# A nanobody against a cro/C1-type helix-turn-helix protein

A binder at this site had to cover nonpolar side chains while accommodating the charged ones beside them. The target, an HTH cro/C1-type domain-containing protein from the Terrabacteria group, presented both kinds on its helices and a short loop. Burying nonpolar surface is usually favorable, but taking a charge out of water is costly unless it finds a partner.

Target sequence: MTNILQNEYRPDYVSAPGETLLETLNAMGMSQAELAKRMERPIKTINEIIQGKATITAETALQLERVLRIPASFWLKREQRYRESLAR

Starting nanobody (VHH): EVQLQASGGGLVQAGGSLRLSCAASGRTSNNHIMAWFRQAPGKEREFVTAIIRVIGYTSYTDSVKGRFTISRDNAKNTVYLEMNSLKPEDTAVYYCATSNSFDMFAAPRPEEYNYWGQGTQVTVSS

In silico complex, binder last:
């Protein structure tokens, strides 16, 4: 319990899933409007996710997987980690 | 053009650890997935692990989960492979590769990779 646990490094900041999504779109050269179109979702929904005003649900994570080819589990785990960091 | 320089291999006893490095140089802005593959004598090249550089998403082949960790230092255009609890069956030449794709479902396929390093030998003795 001792030094091993206290030597574990943890970043002070956990990225919001929307920040990660925006970084992904920028690297791909894809706009939020284009993502919304491919997901068949309103652009407002995509915008709220990116701004952190909406959570990534399982349905959204599967749509992101289909469109971006990044597994839904990544998005859902990122959401869970972020929520845990806020509860602390 | 992208050049990949893999290093850090060597001879280690079973149970030991090694850390491999793969430094990318040249026009690296489109190196979105970076991966490690390995090839033992007489066998096909097989997928070990990959990372999407910009977001840190990782995938591992089952035989290395819990023992190997891929990480990145994007400022240095470098990925690392920390190998722990090494076994004789991990003996192989380890190759790093980059892809312009974000498709992690295709990441285990060698044909998805645009550039390959020369490889570094890892030998695990009992």
């Amino acid at each position: 319990m001792t030094n091993i646990l206290q030597n574990e490094y943890r970043p002070d900041y956990v990225s919001a899933p929307g920040e990660t999504l925006l970084e992904t779109l920028n690297a791909m050269g894809m706009s939020q409007a284009e993502l919304a179109k491919r997901m068949e979702r309103p652009i407002k929904t995509i915008n709220e996710i990116i701004q952190g005003k909406a959570t990534i649900t399982a349905e959204t994570a599967l749509q992101l997987e289909r469109v971006l080819r990044i597994p839904a589990s990544f998005w859902l785990k990122r959401e869970q980690r972020y929520r845990e960091s806020l509860a602390r | 053009e992208v050049q990949l320089q893999a290093s850090g291999g060597g001879l280690v006893q079973a149970g030991g650890s090694l850390r491999l490095s793969c430094a990318a140089s040249g026009r690296t802005s489109n190196n979105h997935i970076m991966a490690w593959f390995r090839q033992a004598p007489g066998k096909e090249r097989e997928f070990v692990t990959a990372i999407i550089r910009v977001i840190g998403y990782t995938s591992y082949t089952d035989s290395v989960k819990g023992r190997f960790t891929i990480s990145r230092d994007n400022a240095k255009n470098t990925v690392y492979l920390e190998m722990n609890s090494l076994k004789p069956e991990d003996t192989a030449v380890y190759y790093c590769a980059t892809s312009n794709s974000f498709d992690m479902f295709a990441a285990p396929r060698p044909e998805e990779y645009n550039y390959w390093g020369q490889g570094t030998q890892v030998t695990v003795s009992s």

All structures and binding effects here were computed, not measured, and may be mistaken. Numbering is sequential along each chain and follows no antibody scheme. Every mutation was made in the binder, and each candidate was built on the best design so far and compared with it.

## The CDR2 patch and the CDR3 salt bridge

The first candidate carried p.Ile55Met in CDR2. Binder Ile55 had rested against the target's Thr20, Ile70 and Phe74 and made a backbone hydrogen bond to its Arg78. The result was a large predicted loss. Methionine kept the three packing partners and reached target Trp75, but the hydrogen bond disappeared. A long, flexible chain may have suited this spot less well than compact, branched isoleucine.

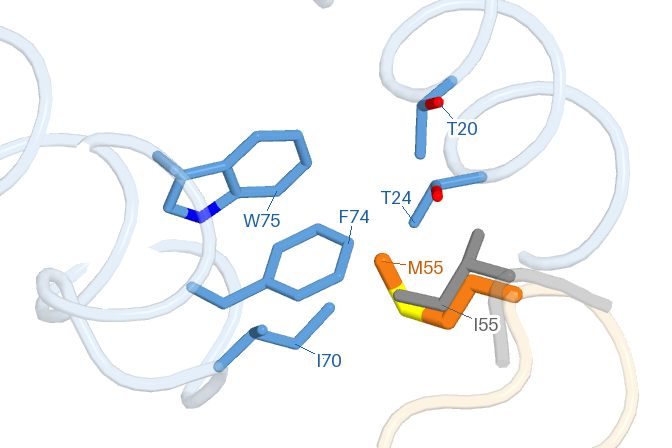
Binder p.Ile55Met near Thr20, Ile70, Phe74 and Trp75, with the old side chain gray, the new one orange and target residues blue. Here and below, any dashes link polar atoms that lie close in one sampled model; the text counts only contacts that most of the models share.

Nearby in CDR2, p.Tyr57Lys replaced a ring that lay against the target's Pro71 and Phe74. This was predicted to be severely damaging, and the binder could no longer be placed reliably. Lysine probably brought an unpaired charge to a nonpolar surface.

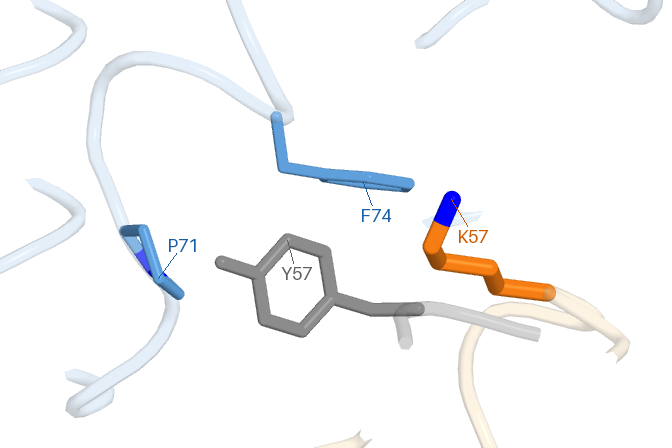
Binder p.Tyr57Lys beside target Pro71 and Phe74.

The next candidate combined p.Tyr57Ser with p.Asp103Ser. Besides the tyrosine covering target Pro71 and Phe74, it changed the CDR3 aspartate that packed against target Arg69 and formed a salt bridge with it. A large predicted loss followed, with no dependable binding geometry. Serine offers little nonpolar surface and no charge, so either mutation could have been responsible.

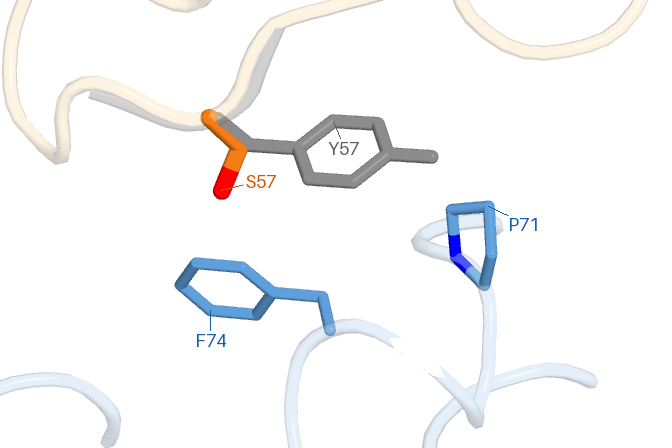
Binder p.Tyr57Ser near target Pro71 and Phe74, with the variant laid onto the earlier design's pose.

With p.Asp103Glu, the binder's partner for target Arg69 kept its charge and grew by one methylene group. The mutation was predicted to be highly damaging and left the complex uncertain. Negative charge alone appeared insufficient, perhaps because the salt bridge depended on aspartate's shorter reach.

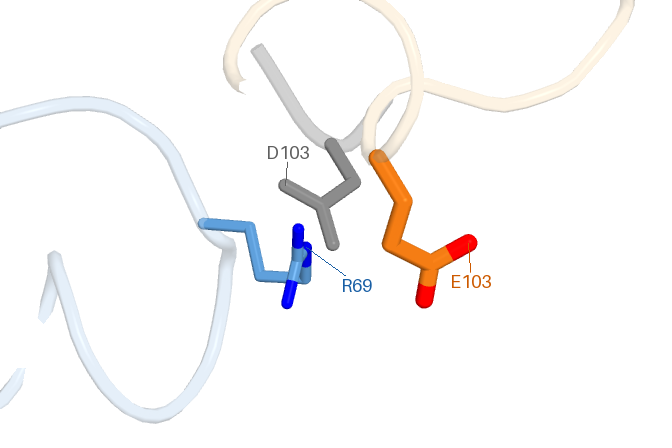
Binder p.Asp103Glu beside target Arg69.

Another candidate, p.Tyr57Ile, exchanged the ring over target Pro71 and Phe74 for a branched aliphatic side chain. It was predicted to be damaging. Isoleucine touched target Ile70 and Phe74 but missed Pro71, and binder Ile55 lost its own contact with Phe74. The shorter side chain seemed unable to span the same surface and may have disturbed its neighbor.

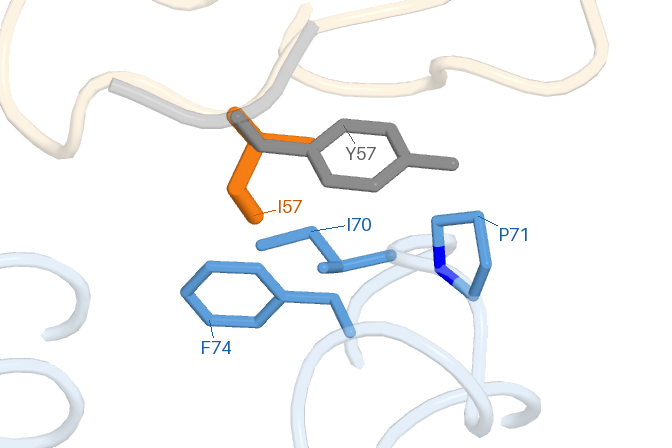
Binder p.Tyr57Ile with target Ile70, Pro71 and Phe74.

In p.Tyr57Met, an unbranched side chain took over from the tyrosine on target Pro71 and Phe74. This was predicted to be tolerated, with essentially no change. Methionine retained both contacts, suggesting that reach and nonpolar surface mattered more than an aromatic ring. The starting nanobody remained the best design so far.

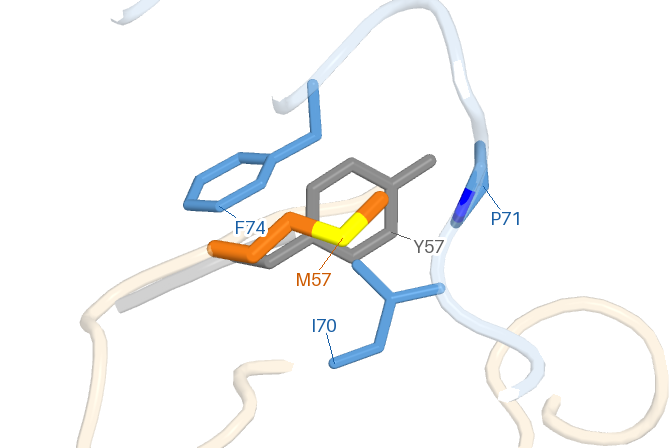
Binder p.Tyr57Met with target Ile70, Pro71 and Phe74.

## Packing around the target's loop and helices

In CDR3, p.Phe105Trp enlarged a ring that sat against the target's Glu65, Arg69 and Pro71. The predicted loss was large. Tryptophan kept all three partners and added target Ile70, so the contacts alone did not explain the result. Its bulk may have been difficult to accommodate beside the loop.

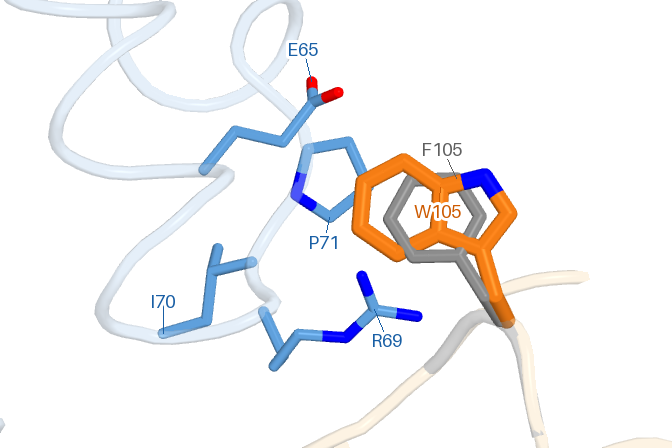
Binder p.Phe105Trp near target Glu65, Arg69, Ile70 and Pro71, with the old binder laid onto the new pose.

The CDR2 mutation p.Ile52Leu moved the branch point of a side chain that touched target Ile70. It was predicted to be advantageous and was carried forward. Leucine contacted the same residue, so any benefit presumably came from a subtler improvement in fit between two aliphatic side chains.

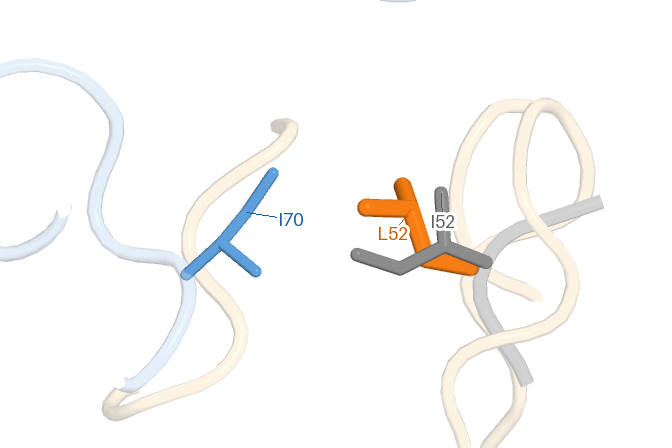
Binder p.Ile52Leu beside target Ile70.

On this Leu52 background, p.Ile55Phe put a ring where isoleucine met the target's Thr20, Ile70 and Phe74. It was predicted to be strongly damaging, and no convincing arrangement of the complex emerged. Together with the methionine result, this suggested that the position needed a particular shape as well as hydrophobicity.

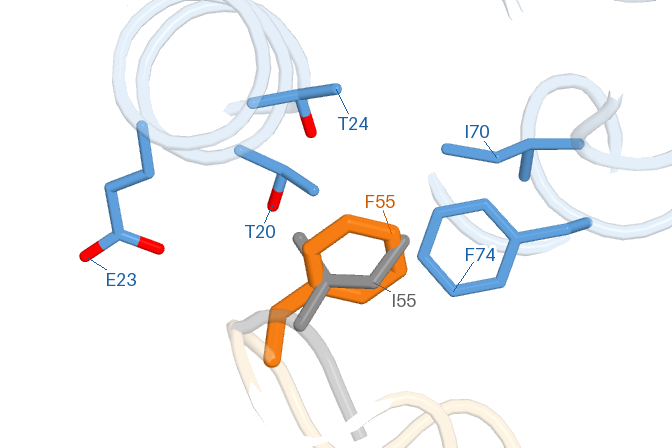
Binder p.Ile55Phe among target Thr20, Glu23, Thr24, Ile70 and Phe74.

The mutation p.Phe105Gly removed the side chain that covered target Glu65, Arg69 and Pro71. It gave a large predicted loss and left the binder's position in doubt. Glycine would have exposed that surface and may also have loosened CDR3.

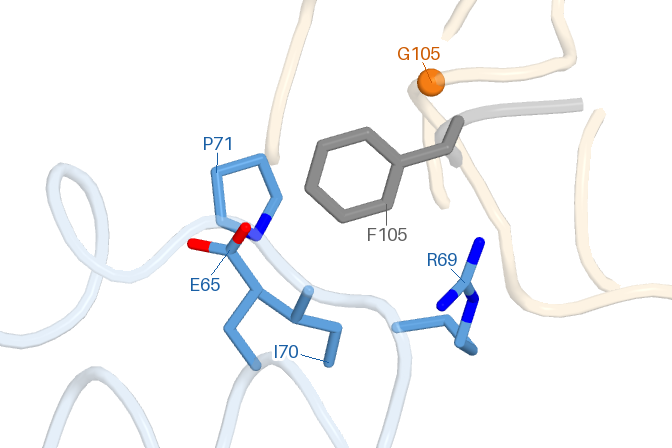
Binder p.Phe105Gly near target Glu65, Arg69, Ile70 and Pro71.

One candidate paired p.Ile55Thr with p.Tyr57Trp. The isoleucine had touched target Thr20, Ile70 and Phe74, and the tyrosine had touched Pro71 and Phe74. The pair was predicted to be very damaging, with no reliable docked structure. Threonine added polarity and tryptophan added bulk on the same patch, but their effects could not be separated.

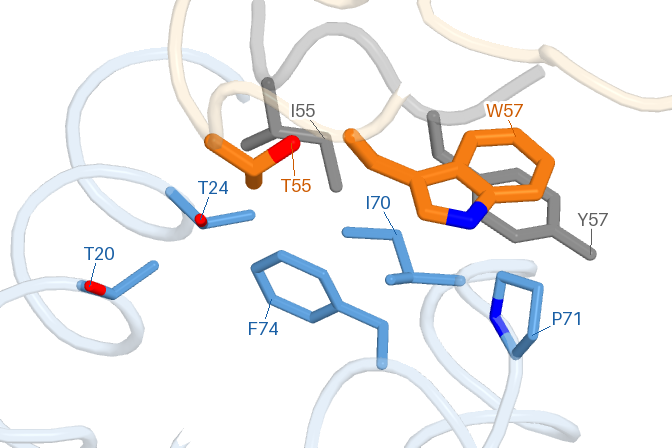
Binder p.Ile55Thr and p.Tyr57Trp with target Thr20, Thr24, Ile70, Pro71 and Phe74.

Both loops changed with p.Leu52Phe and p.Phe102Asp. Binder Leu52 had contacted target Ile70, while Phe102 in CDR3 had covered target Ala27 and Met28. The outcome was a large predicted loss, and the mode of binding became unclear. Crowding at Ile70 or a charge against the nonpolar helix surface could each have accounted for it.

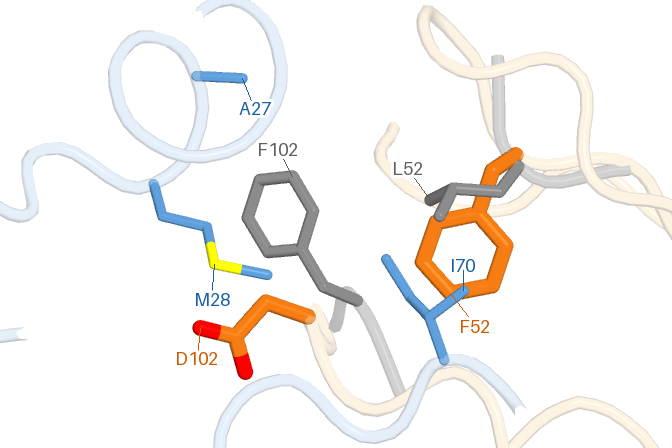
Binder p.Leu52Phe and p.Phe102Asp near target Ala27, Met28 and Ile70, with the variant laid onto the earlier design's pose.

## CDR3 alongside target Arg69

With p.Phe105Leu, a smaller aliphatic side chain replaced the ring on target Glu65, Arg69 and Pro71. This brought a predicted gain and joined Leu52 in the best design so far. Leucine kept all three contacts and added a hydrogen bond between its backbone and that of Arg69. Elsewhere, binder Val54 lost a contact with target Glu23, and binder Ile55 lost one with target Ile70. Leucine may have let the two backbones settle together while still covering the surface that glycine could not.

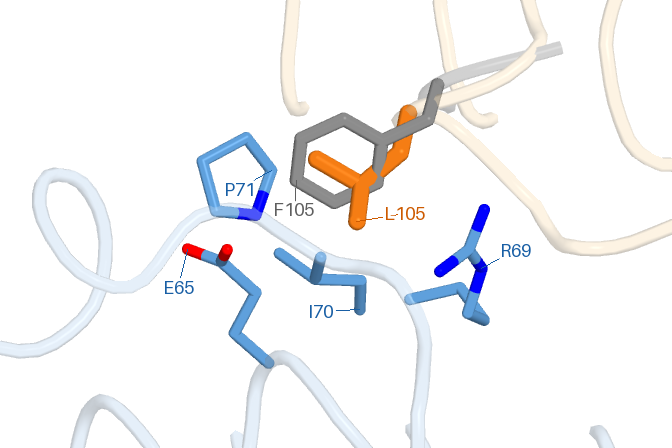
Binder p.Phe105Leu with target Glu65, Arg69, Ile70 and Pro71.

Adjacent residues changed in p.Met104Phe and p.Leu105Gln. Both originals had formed backbone hydrogen bonds with the backbone of target Arg69, and the leucine had also packed against Glu65, Arg69 and Pro71. A large predicted loss resulted, without a trustworthy model of the complex. The new ring might have displaced the loop, or glutamine might have been too polar, but neither was tested alone.

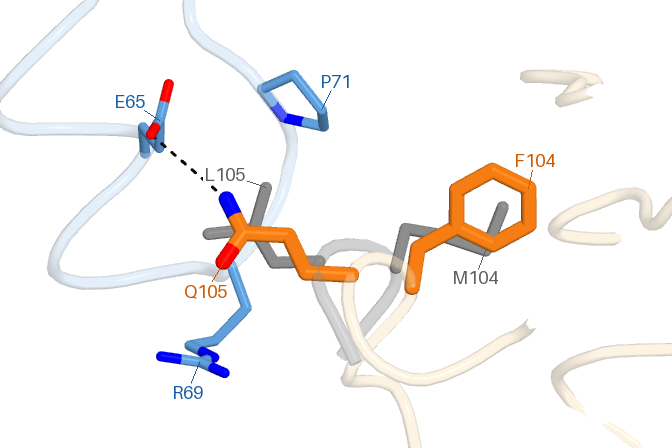
Binder p.Met104Phe and p.Leu105Gln near target Glu65, Arg69 and Pro71.

The combination of p.Asp103Tyr and p.Leu105Ile altered the salt-bridge partner of target Arg69, along with the leucine that bonded to its backbone and touched Glu65 and Pro71. It was predicted to be severely damaging, and the binder's placement was unresolved. Losing the charge was a plausible cause, although isoleucine's branching close to the backbone could also have interfered.

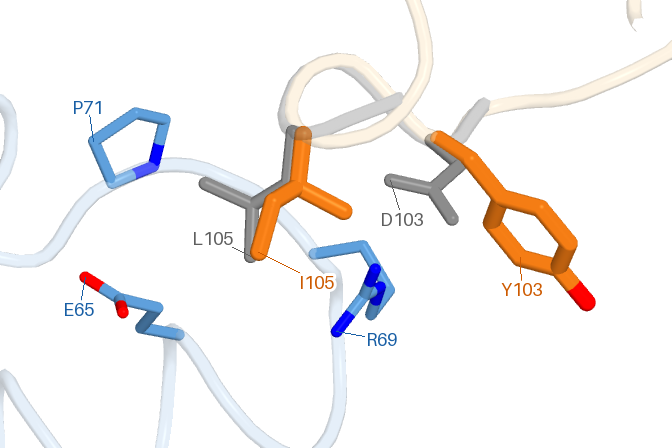
Binder p.Asp103Tyr and p.Leu105Ile near target Glu65, Arg69 and Pro71, with the variant laid onto the earlier design's pose.

## Loop positions bordering the interface

A further candidate combined p.Thr58Ala in CDR2 with p.Pro108Ser in CDR3, where neither original residue made a consistent contact with the target. The pair was predicted to be advantageous and was kept. The new residues made no lasting contact either, so the contacts offered no explanation. An indirect effect on loop shape or flexibility was possible, and neither mutation could be credited individually.

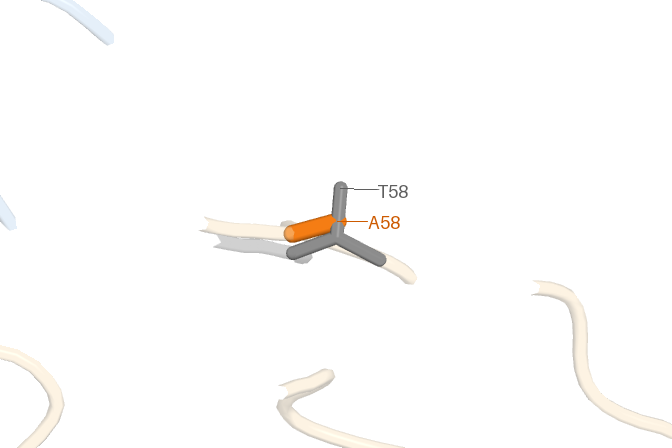
Binder p.Thr58Ala, with no target residue close enough to be drawn.

## The resulting complex

The best design overall carried p.Ile52Leu, p.Thr58Ala, p.Phe105Leu and p.Pro108Ser. It showed a large predicted gain over the starting nanobody, and its interface was modelled with confidence.

Final nanobody: EVQLQASGGGLVQAGGSLRLSCAASGRTSNNHIMAWFRQAPGKEREFVTAILRVIGYASYTDSVKGRFTISRDNAKNTVYLEMNSLKPEDTAVYYCATSNSFDMLAASRPEEYNYWGQGTQVTVSS

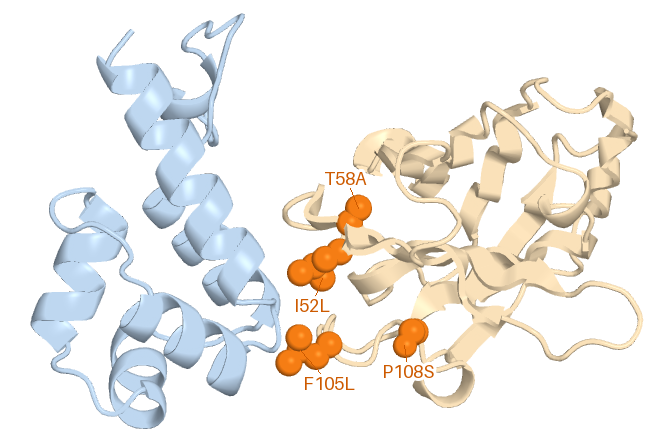
The whole final complex, with the target pale blue, the binder pale orange and the side chains that differ from the start shown as orange spheres.

## What this target wants from a binder

On the nonpolar patch, the predictions favored closely fitted CDR2 side chains: Leu52 against target Ile70, and Ile55 against target Thr20 and Phe74. Binder position 57 appeared to need an uncharged side chain long enough to cover target Pro71 and Phe74, with tyrosine and methionine serving about equally. Binder Val54 touched target Ala27, and binder Phe102 covered Ala27 and Met28, although neither was varied on its own.

At target Arg69, the predictions favored a salt bridge from binder Asp103 and backbone hydrogen bonds from binder Met104 and Leu105. Position 105 did best with a medium-sized nonpolar side chain, leucine, against target Glu65, Arg69 and Pro71. Binder Ala58 and Ser108 were supported only as a pair.

The predictions argued against methionine or phenylalanine at binder position 55, lysine or isoleucine at 57, glutamate at 103, and tryptophan or glycine at 105. Larger side chains that reached additional target residues still gave predicted losses at 55 and 105, so the modelled site seemed to reward exact fit over added bulk.